Designing a nanobody against protein deglycase

An isoleucine on a strand of protein deglycase lies in the middle of a largely hydrophobic site, where two loops of the starting nanobody, CDR2 and CDR3, both reach it. Every structure and every effect on binding described here is computed rather than measured.

Target sequence: MAAKRALVILAKGAEEIETVVPTDLLRRAGITVTVAGLTCKGPVTCSRDVVICPDCSLEDAAKQGPYDVIVLPGGNLGAQNLAEVPQLC

Starting nanobody: QVQLVESGGGLVQAGGSLRLSCAASESSLRILFFGWFRQAPGPEREFVATILKSGIFTYYRNSVKGRFTISRDNAKNTVYLQMNNMKPEDTAVYYCAAASGGILLPPGGYDYWGQGTQVTVSS

The two are predicted to dock like this:
């Protein structure tokens, strides 16, 4: 199977399960998965207060394509942050 | 619920430009991203471009990168596709789509679709 690439976009308030489960399953399947922080690469506090450290910023991840799949985890606060103009780190 | 209406399609000469618009009937807090797809004669809708509602992230099909630009106007609930340096292979029906989350590249990741607008590029 040719190497596939996935991007998971992580914002503050995202659902941890919807972030971690796809990342785990895709990596077990041999897919290269980049977890990218919406605004920067620093720690992200998710909807249940789990802190996840992304692999890089979304800006940096956008330079690394192409991607075969791009995942946007849900969550009320994560959805709100994805919809709003981001603040600097 | 959310209705999407495309406009701006038509006939253009190779090398020319067109700007497509996609007006959403309302702003929904649940809509997280928009996409443009196209369908030439054949079975598949082909991904063209996607944008997060915030505008912070855009992603393009490789064959249109550098020629097409997706953008949005929050005040007008409208998404645009600026298509420059158009080629005959860009001829297709173009569809606007929107989604509340999930997966951005396949058409199955989108919940709402417009009815399409024809774009024809003559040589």
């Amino acid at each position: 199977m040719a190497a596939k690439r996935a991007l998971v976009i992580l914002a503050k308030g995202a659902e941890e399960i919807e972030t971690v489960v796809p990342t785990d399953l895709l990596r077990r399947a041999g897919i290269t998965v980049t977890v990218a922080g919406l605004t920067c690469k620093g720690p992200v506090t998710c909807s249940r207060d789990v802190v996840i450290c992304p692999d890089c910023s979304l800006e940096d991840a956008a330079k690394q394509g192409p991607y075969d799949v791009i995942v946007l985890p849900g969550g009320n606060l994560g959805a709100q942050n994805l919809a709003e103009v981001p603040q600097l780190c | 619920q959310v209705q999407l209406v495309e406009s701006g399609g038509g006939l253009v000469q190779a090398g020319g430009s067109l700007r497509l618009s996609c007006a959403a009937s309302e702003s929904s807090l649940r809509i997280l991203f928009f996409g443009w797809f196209r369908q030439a004669p054949g079975p598949e809708r082909e991904f063209v471009a996607t944008i997060l509602k915030s505008g912070i992230f855009t992603y393009y099909r490789n064959s249109v990168k550098g020629r097409f630009t997706i953008s949005r106007d929050n005040a007008k609930n409208t998404v645009y596709l600026q298509m420059n340096n158009m080629k005959p292979e860009d001829t297709a029906v173009y569809y606007c789509a929107a989604a509340s989350g999930g997966i951005l590249l396949p058409p199955g990741g989108y919940d709402y679709w417009g009815q399409g607008t024809q774009v024809t590029v003559s040589s």

Numbering runs sequentially along each chain and follows no antibody scheme. Mutations are always in the binder, and each mutant is made from the working design, the best so far, and compared with it.

We begin with I56V in CDR2, where the isoleucine rests against target L38 and P86. After this mutation, the binder is predicted to show about the same affinity, and the starting design stays. Valine only grazes target L38, which suggests that the lost packing is worth little.

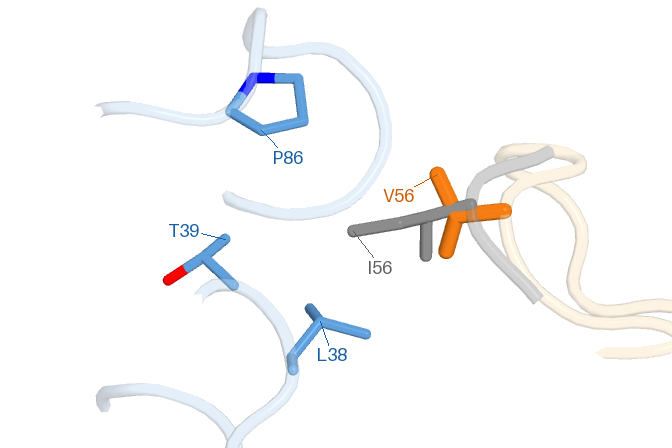
I56V beside target L38, T39 and P86, with the old side chain gray, the new one orange and target residues blue. The close-ups each come from a single predicted structure, whose polar contacts are dashed; the text follows the consensus of the predictions, so the two can differ.

F57H changes the neighboring ring, which nestles among target L7, I9, L58 and I70. Per the model, it probably impairs recognition severely. No reliable bound arrangement emerges, perhaps because a smaller, polar ring suits this aliphatic pocket poorly.

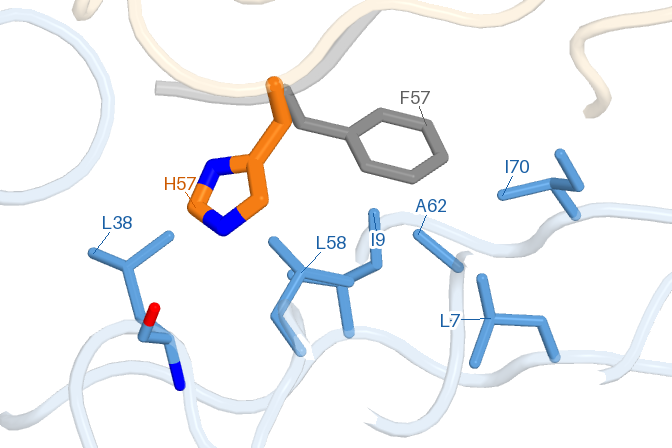
F57H, laid onto the earlier pose, among target L7, I9, L58 and I70.

G101V, G102V and L105W come together in CDR3. G101 brushes target L72, G102 shares a backbone hydrogen bond with it, and L105 lies on target D68, V69 and I70. This variant is predicted to bind far worse and cannot be placed with confidence. Added bulk may keep the loop off the target strand, though no single mutation can be blamed.

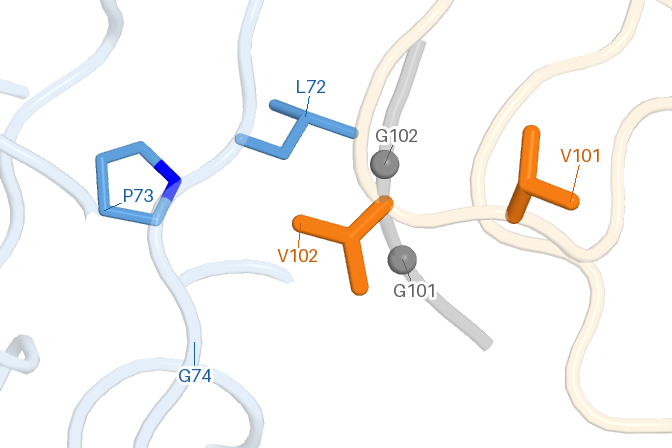
G101V and G102V near target L72, P73 and G74.

I103E puts a charge in CDR3, where isoleucine lightly touches target V69 and I70. As a result, predicted affinity is gained, and this becomes the working design. Glutamate skims the same residues and target V71, while binder S54 gains packing against target L82 and binder L104 loses it against target L72. These small shifts do not clearly explain the gain.

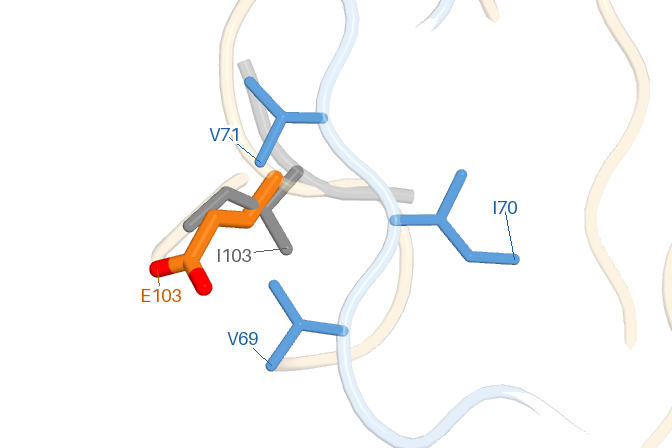
I103E alongside target V69, I70 and V71.

L29F and F57D alter a CDR1 residue with no steady contact and the ring in the aliphatic pocket. After both, the binder is expected to show a large loss in affinity. Its placement is uncertain. Burying a carboxylate among leucines and isoleucines is the likely cost, although L29F may contribute.

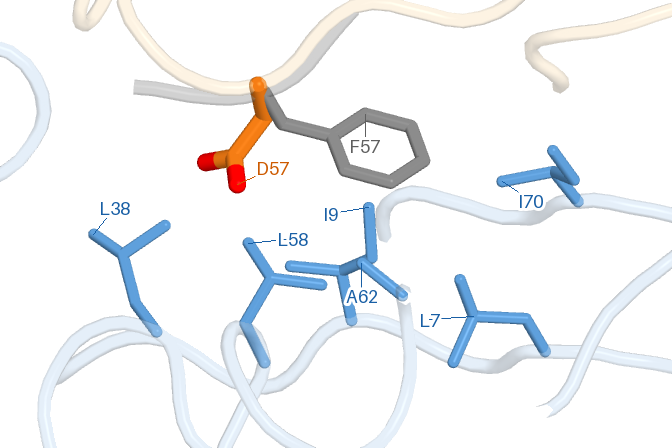
F57D, laid onto the earlier pose, among target L7, I9, L58 and I70.

Now take L32F, F33L and Y59K. In CDR1, L32 and F33 both meet target L72, and L32 also reaches target L82. In CDR2, Y59 lies against target Y67 and I70 and hydrogen-bonds to the backbone of the former. By the calculation, the trio probably damages recognition badly. With no trustworthy complex, we cannot separate the reshaping of CDR1 from the loss of the tyrosine.

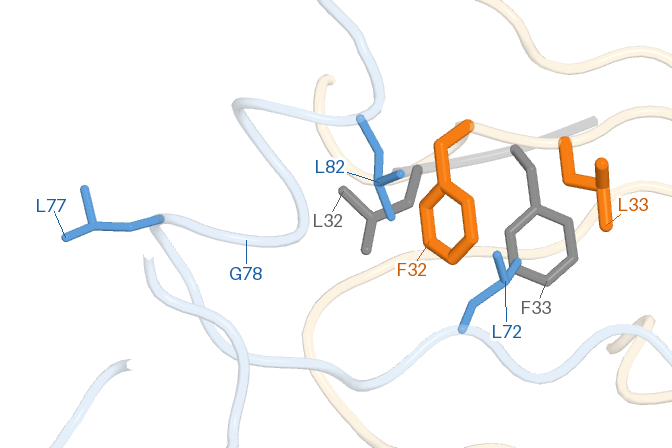
L32F and F33L near target L72, L77, G78 and L82.

L104R replaces a CDR3 leucine that both leans on target I70 and pairs with its backbone. The variant is expected to bind much worse, and it settles into no convincing pose. Arginine has the same backbone groups, so the likely trouble is a long, charged side chain on a nonpolar surface.

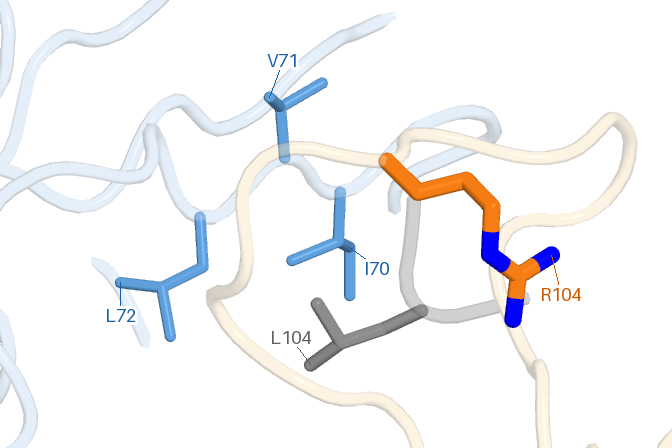
L104R, laid onto the earlier pose, beside target I70, V71 and L72.

L104M changes that same partner of target I70, along with K53H at a CDR2 position lacking steady contact. As a result, modelled affinity rises, and both mutations enter the working design. Methionine keeps the backbone bond and the packing, H53 makes no lasting contact, and binder F57 now also reaches target A62. A flexible, nonpolar side chain may help the loops settle, but neither mutation is tested alone.

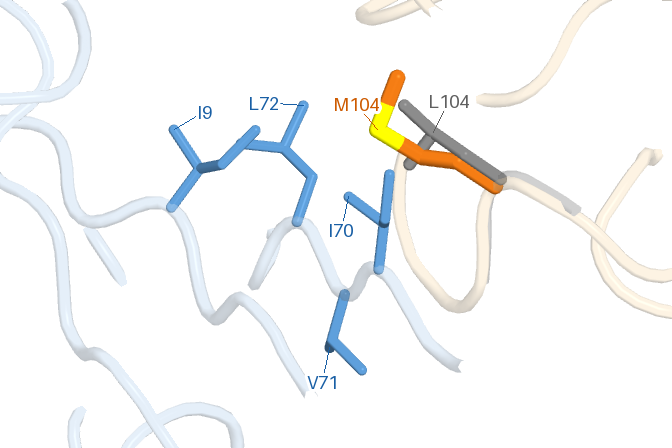
L104M with target I9, I70, V71 and L72.

F57L, Y59F and G102R change the pocket ring, the tyrosine bonded to target Y67 and the glycine paired with target L72. After these mutations, the binder is predicted to show far lower affinity. No dependable structure results. An underfilled pocket, a missing hydroxyl and crowding at the strand are all plausible causes.

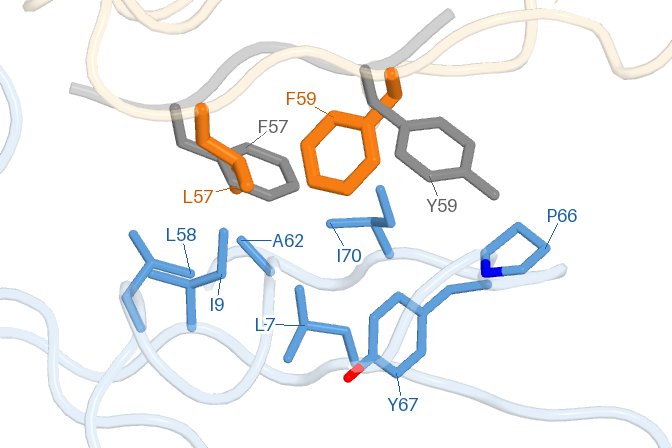
F57L and Y59F near target L7, I9, L58, Y67 and I70.

Y59W enlarges the ring on target Y67 and I70, while E103I restores isoleucine where glutamate skims target V69 to V71. Per the model, the pair probably weakens recognition greatly. Tryptophan still lies on both residues but loses the hydrogen bond. I103 presses on target V69, and binder L52 gains contact with target L72. The lost bond may matter, but the mutant also undoes an earlier gain.

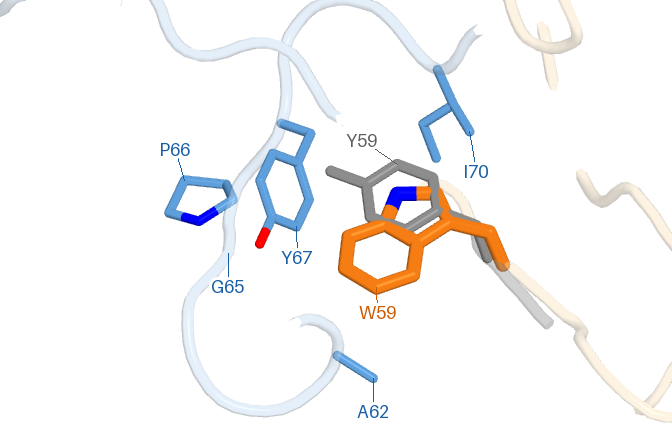
Y59W near target A62, P66, Y67 and I70.

Y59V, G102L and L105M alter the hydrogen-bond partners of target Y67 and L72, plus the leucine resting on target V69 and I70. This variant is computed to bind far more weakly, and its position cannot be established. Valine cannot supply tyrosine's ring or hydroxyl, and leucine may not fit where glycine does.

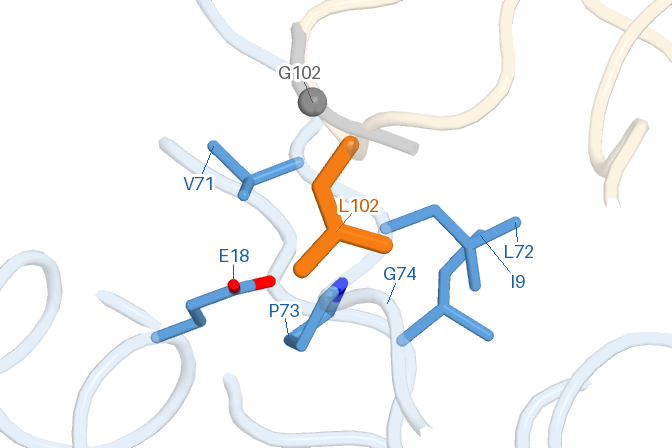
G102L, laid onto the earlier pose, near target V71, L72, P73 and G74.

L32Y, F33L and L105M come next. L32 currently contacts target L72, G78 and L82, F33 meets target L72, and L105 covers target V69 and I70. The calculation says that recognition probably suffers heavily, and it yields no credible complex. As before, a larger residue at 32 accompanies a smaller one at 33, so either crowding or lost aromatic packing could be responsible.

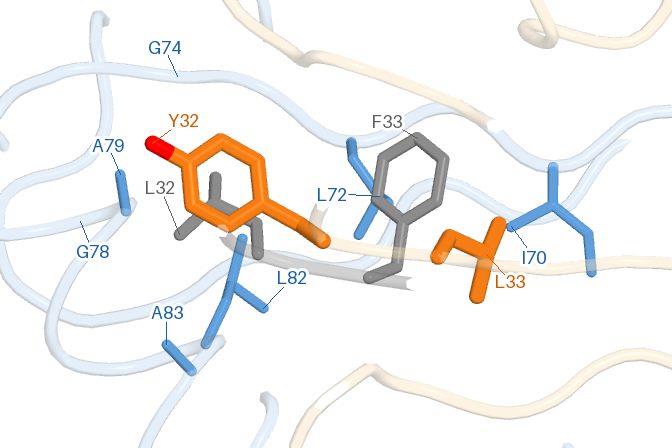
L32Y and F33L around target L72, G78, A79 and L82.

L32A trims that same leucine, H53K restores lysine at a position without steady contact, and S54N replaces a CDR2 serine that touches target L82 and A83 and bonds to the backbone of L82. The variant is predicted to bind better, and it becomes the working design. A32 only brushes target L72 and L82, N54 keeps the bond and packing at target L82, and binder I56 gains packing on target L38 and L58. Less bulk at 32 may let CDR2 seat more closely, though the credit belongs to the set.

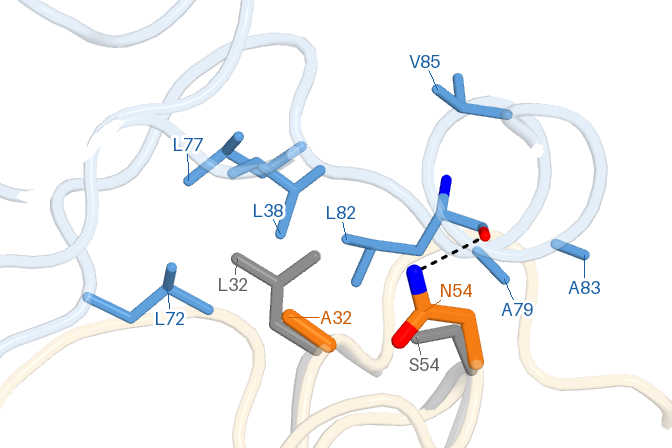
L32A and S54N near target L38, L72, L82 and A83.

Consider S28T, L29A and E103L. In CDR1, S28 has no steady partner and L29 grazes target A79 and Q80, while E103 skims the target strand. As a result of these mutations, predicted affinity is neither clearly gained nor lost, and none is kept. A29 grazes only target A79 and L103 keeps the faint strand contacts, consistent with positions at the margin of the interface.

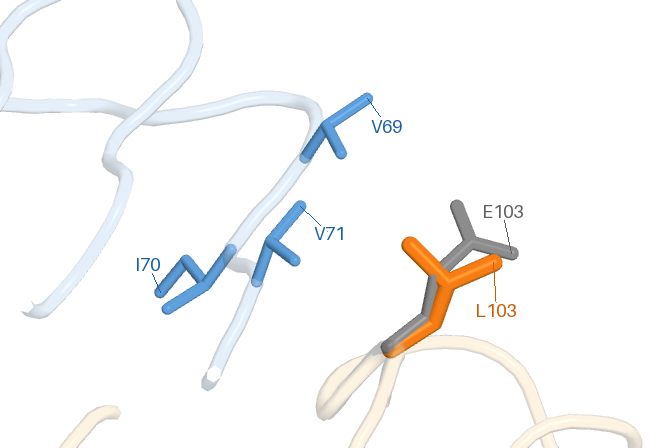
E103L beside target V69, I70 and V71.

S100A, at a CDR3 position without steady contact, is now paired with E103L beside target V69 to V71. After both, the binder is expected to show roughly the affinity of the working design, which stays. The contacts are unchanged. Since leucine can apparently stand in for glutamate, the earlier gain may owe more to removing a beta-branched isoleucine than to adding charge.

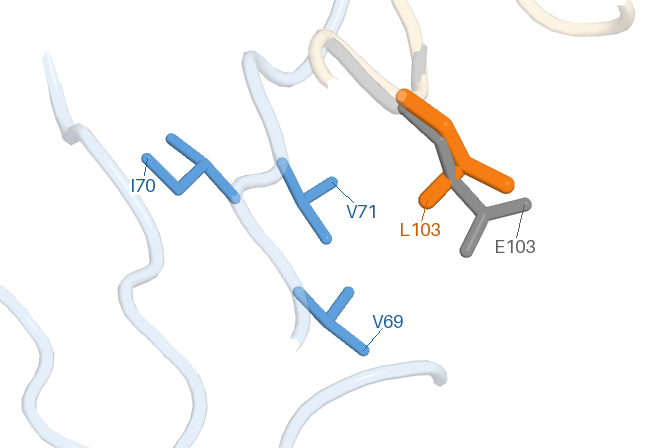
E103L along the target strand at V69, I70 and V71.

G101A adds one methyl group to the glycine that brushes target L72. Per the model, it probably impairs recognition sharply, and no reliable pose remains. So light a contact does not explain the loss. The loop may need a backbone conformation, or a close approach, that only glycine allows.

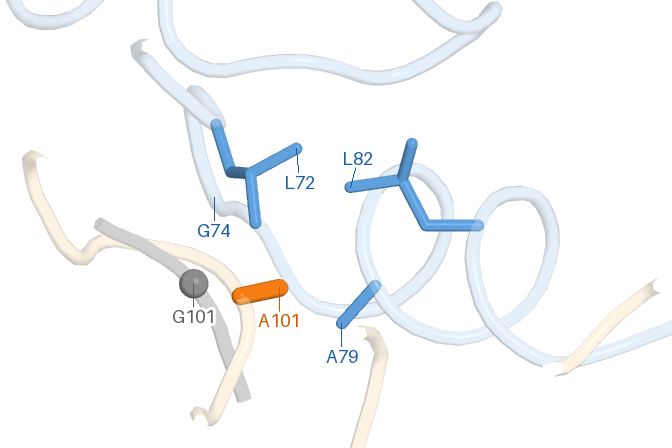
G101A near target L72, G74, A79 and L82.

I56V and E103L change the isoleucine now resting on target L38 and L58 and the glutamate skimming target V69 to V71. This variant is expected to bind about equally and is not adopted. Valine lies against target P86 instead, and L103 keeps the light contacts. Position 56 again seems to accept a slightly smaller hydrophobe.

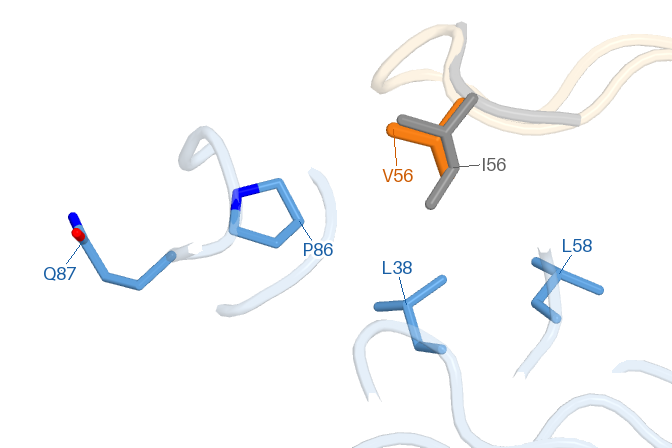
I56V among target L38, L58, P86 and Q87.

The best design overall carries L32A, S54N, I103E and L104M, with position 53 back at lysine. It is predicted to bind far better than the starting nanobody, and its interface is modelled with confidence.

Final nanobody: QVQLVESGGGLVQAGGSLRLSCAASESSLRIAFFGWFRQAPGPEREFVATILKNGIFTYYRNSVKGRFTISRDNAKNTVYLQMNNMKPEDTAVYYCAAASGGEMLPPGGYDYWGQGTQVTVSS

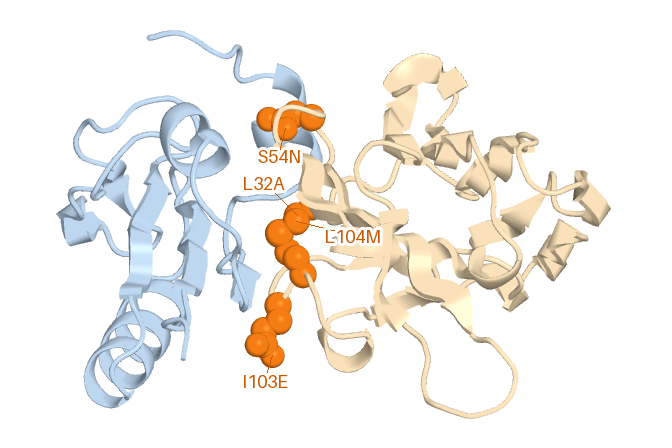
The final complex, with the target pale blue, the binder pale orange and side chains that differ from the start as orange spheres.

The predictions favor a binder that pairs with the target strand and covers the hydrophobic surface beside it. In CDR3, the backbones of G102 and M104 bond to target L72 and I70, supported by glycine at 101 and nonpolar side chains at 104 and 105. In CDR2, F57 fills the aliphatic pocket, Y59 offers target Y67 both a ring and a hydrogen bond, and N54 bonds to the backbone of target L82. In CDR1, the favored combination keeps F33 on target L72 beside a small residue at 32.

There is predicted latitude at 56 for isoleucine or valine, and at 103 for glutamate or leucine. The clearest things to avoid are a polar residue at 57, arginine at 104 and even a methyl group at 101. Replacing Y59, adding bulk at 102, and putting an aromatic at 32 with leucine at 33 are also disfavored, though that evidence comes only from combined mutations.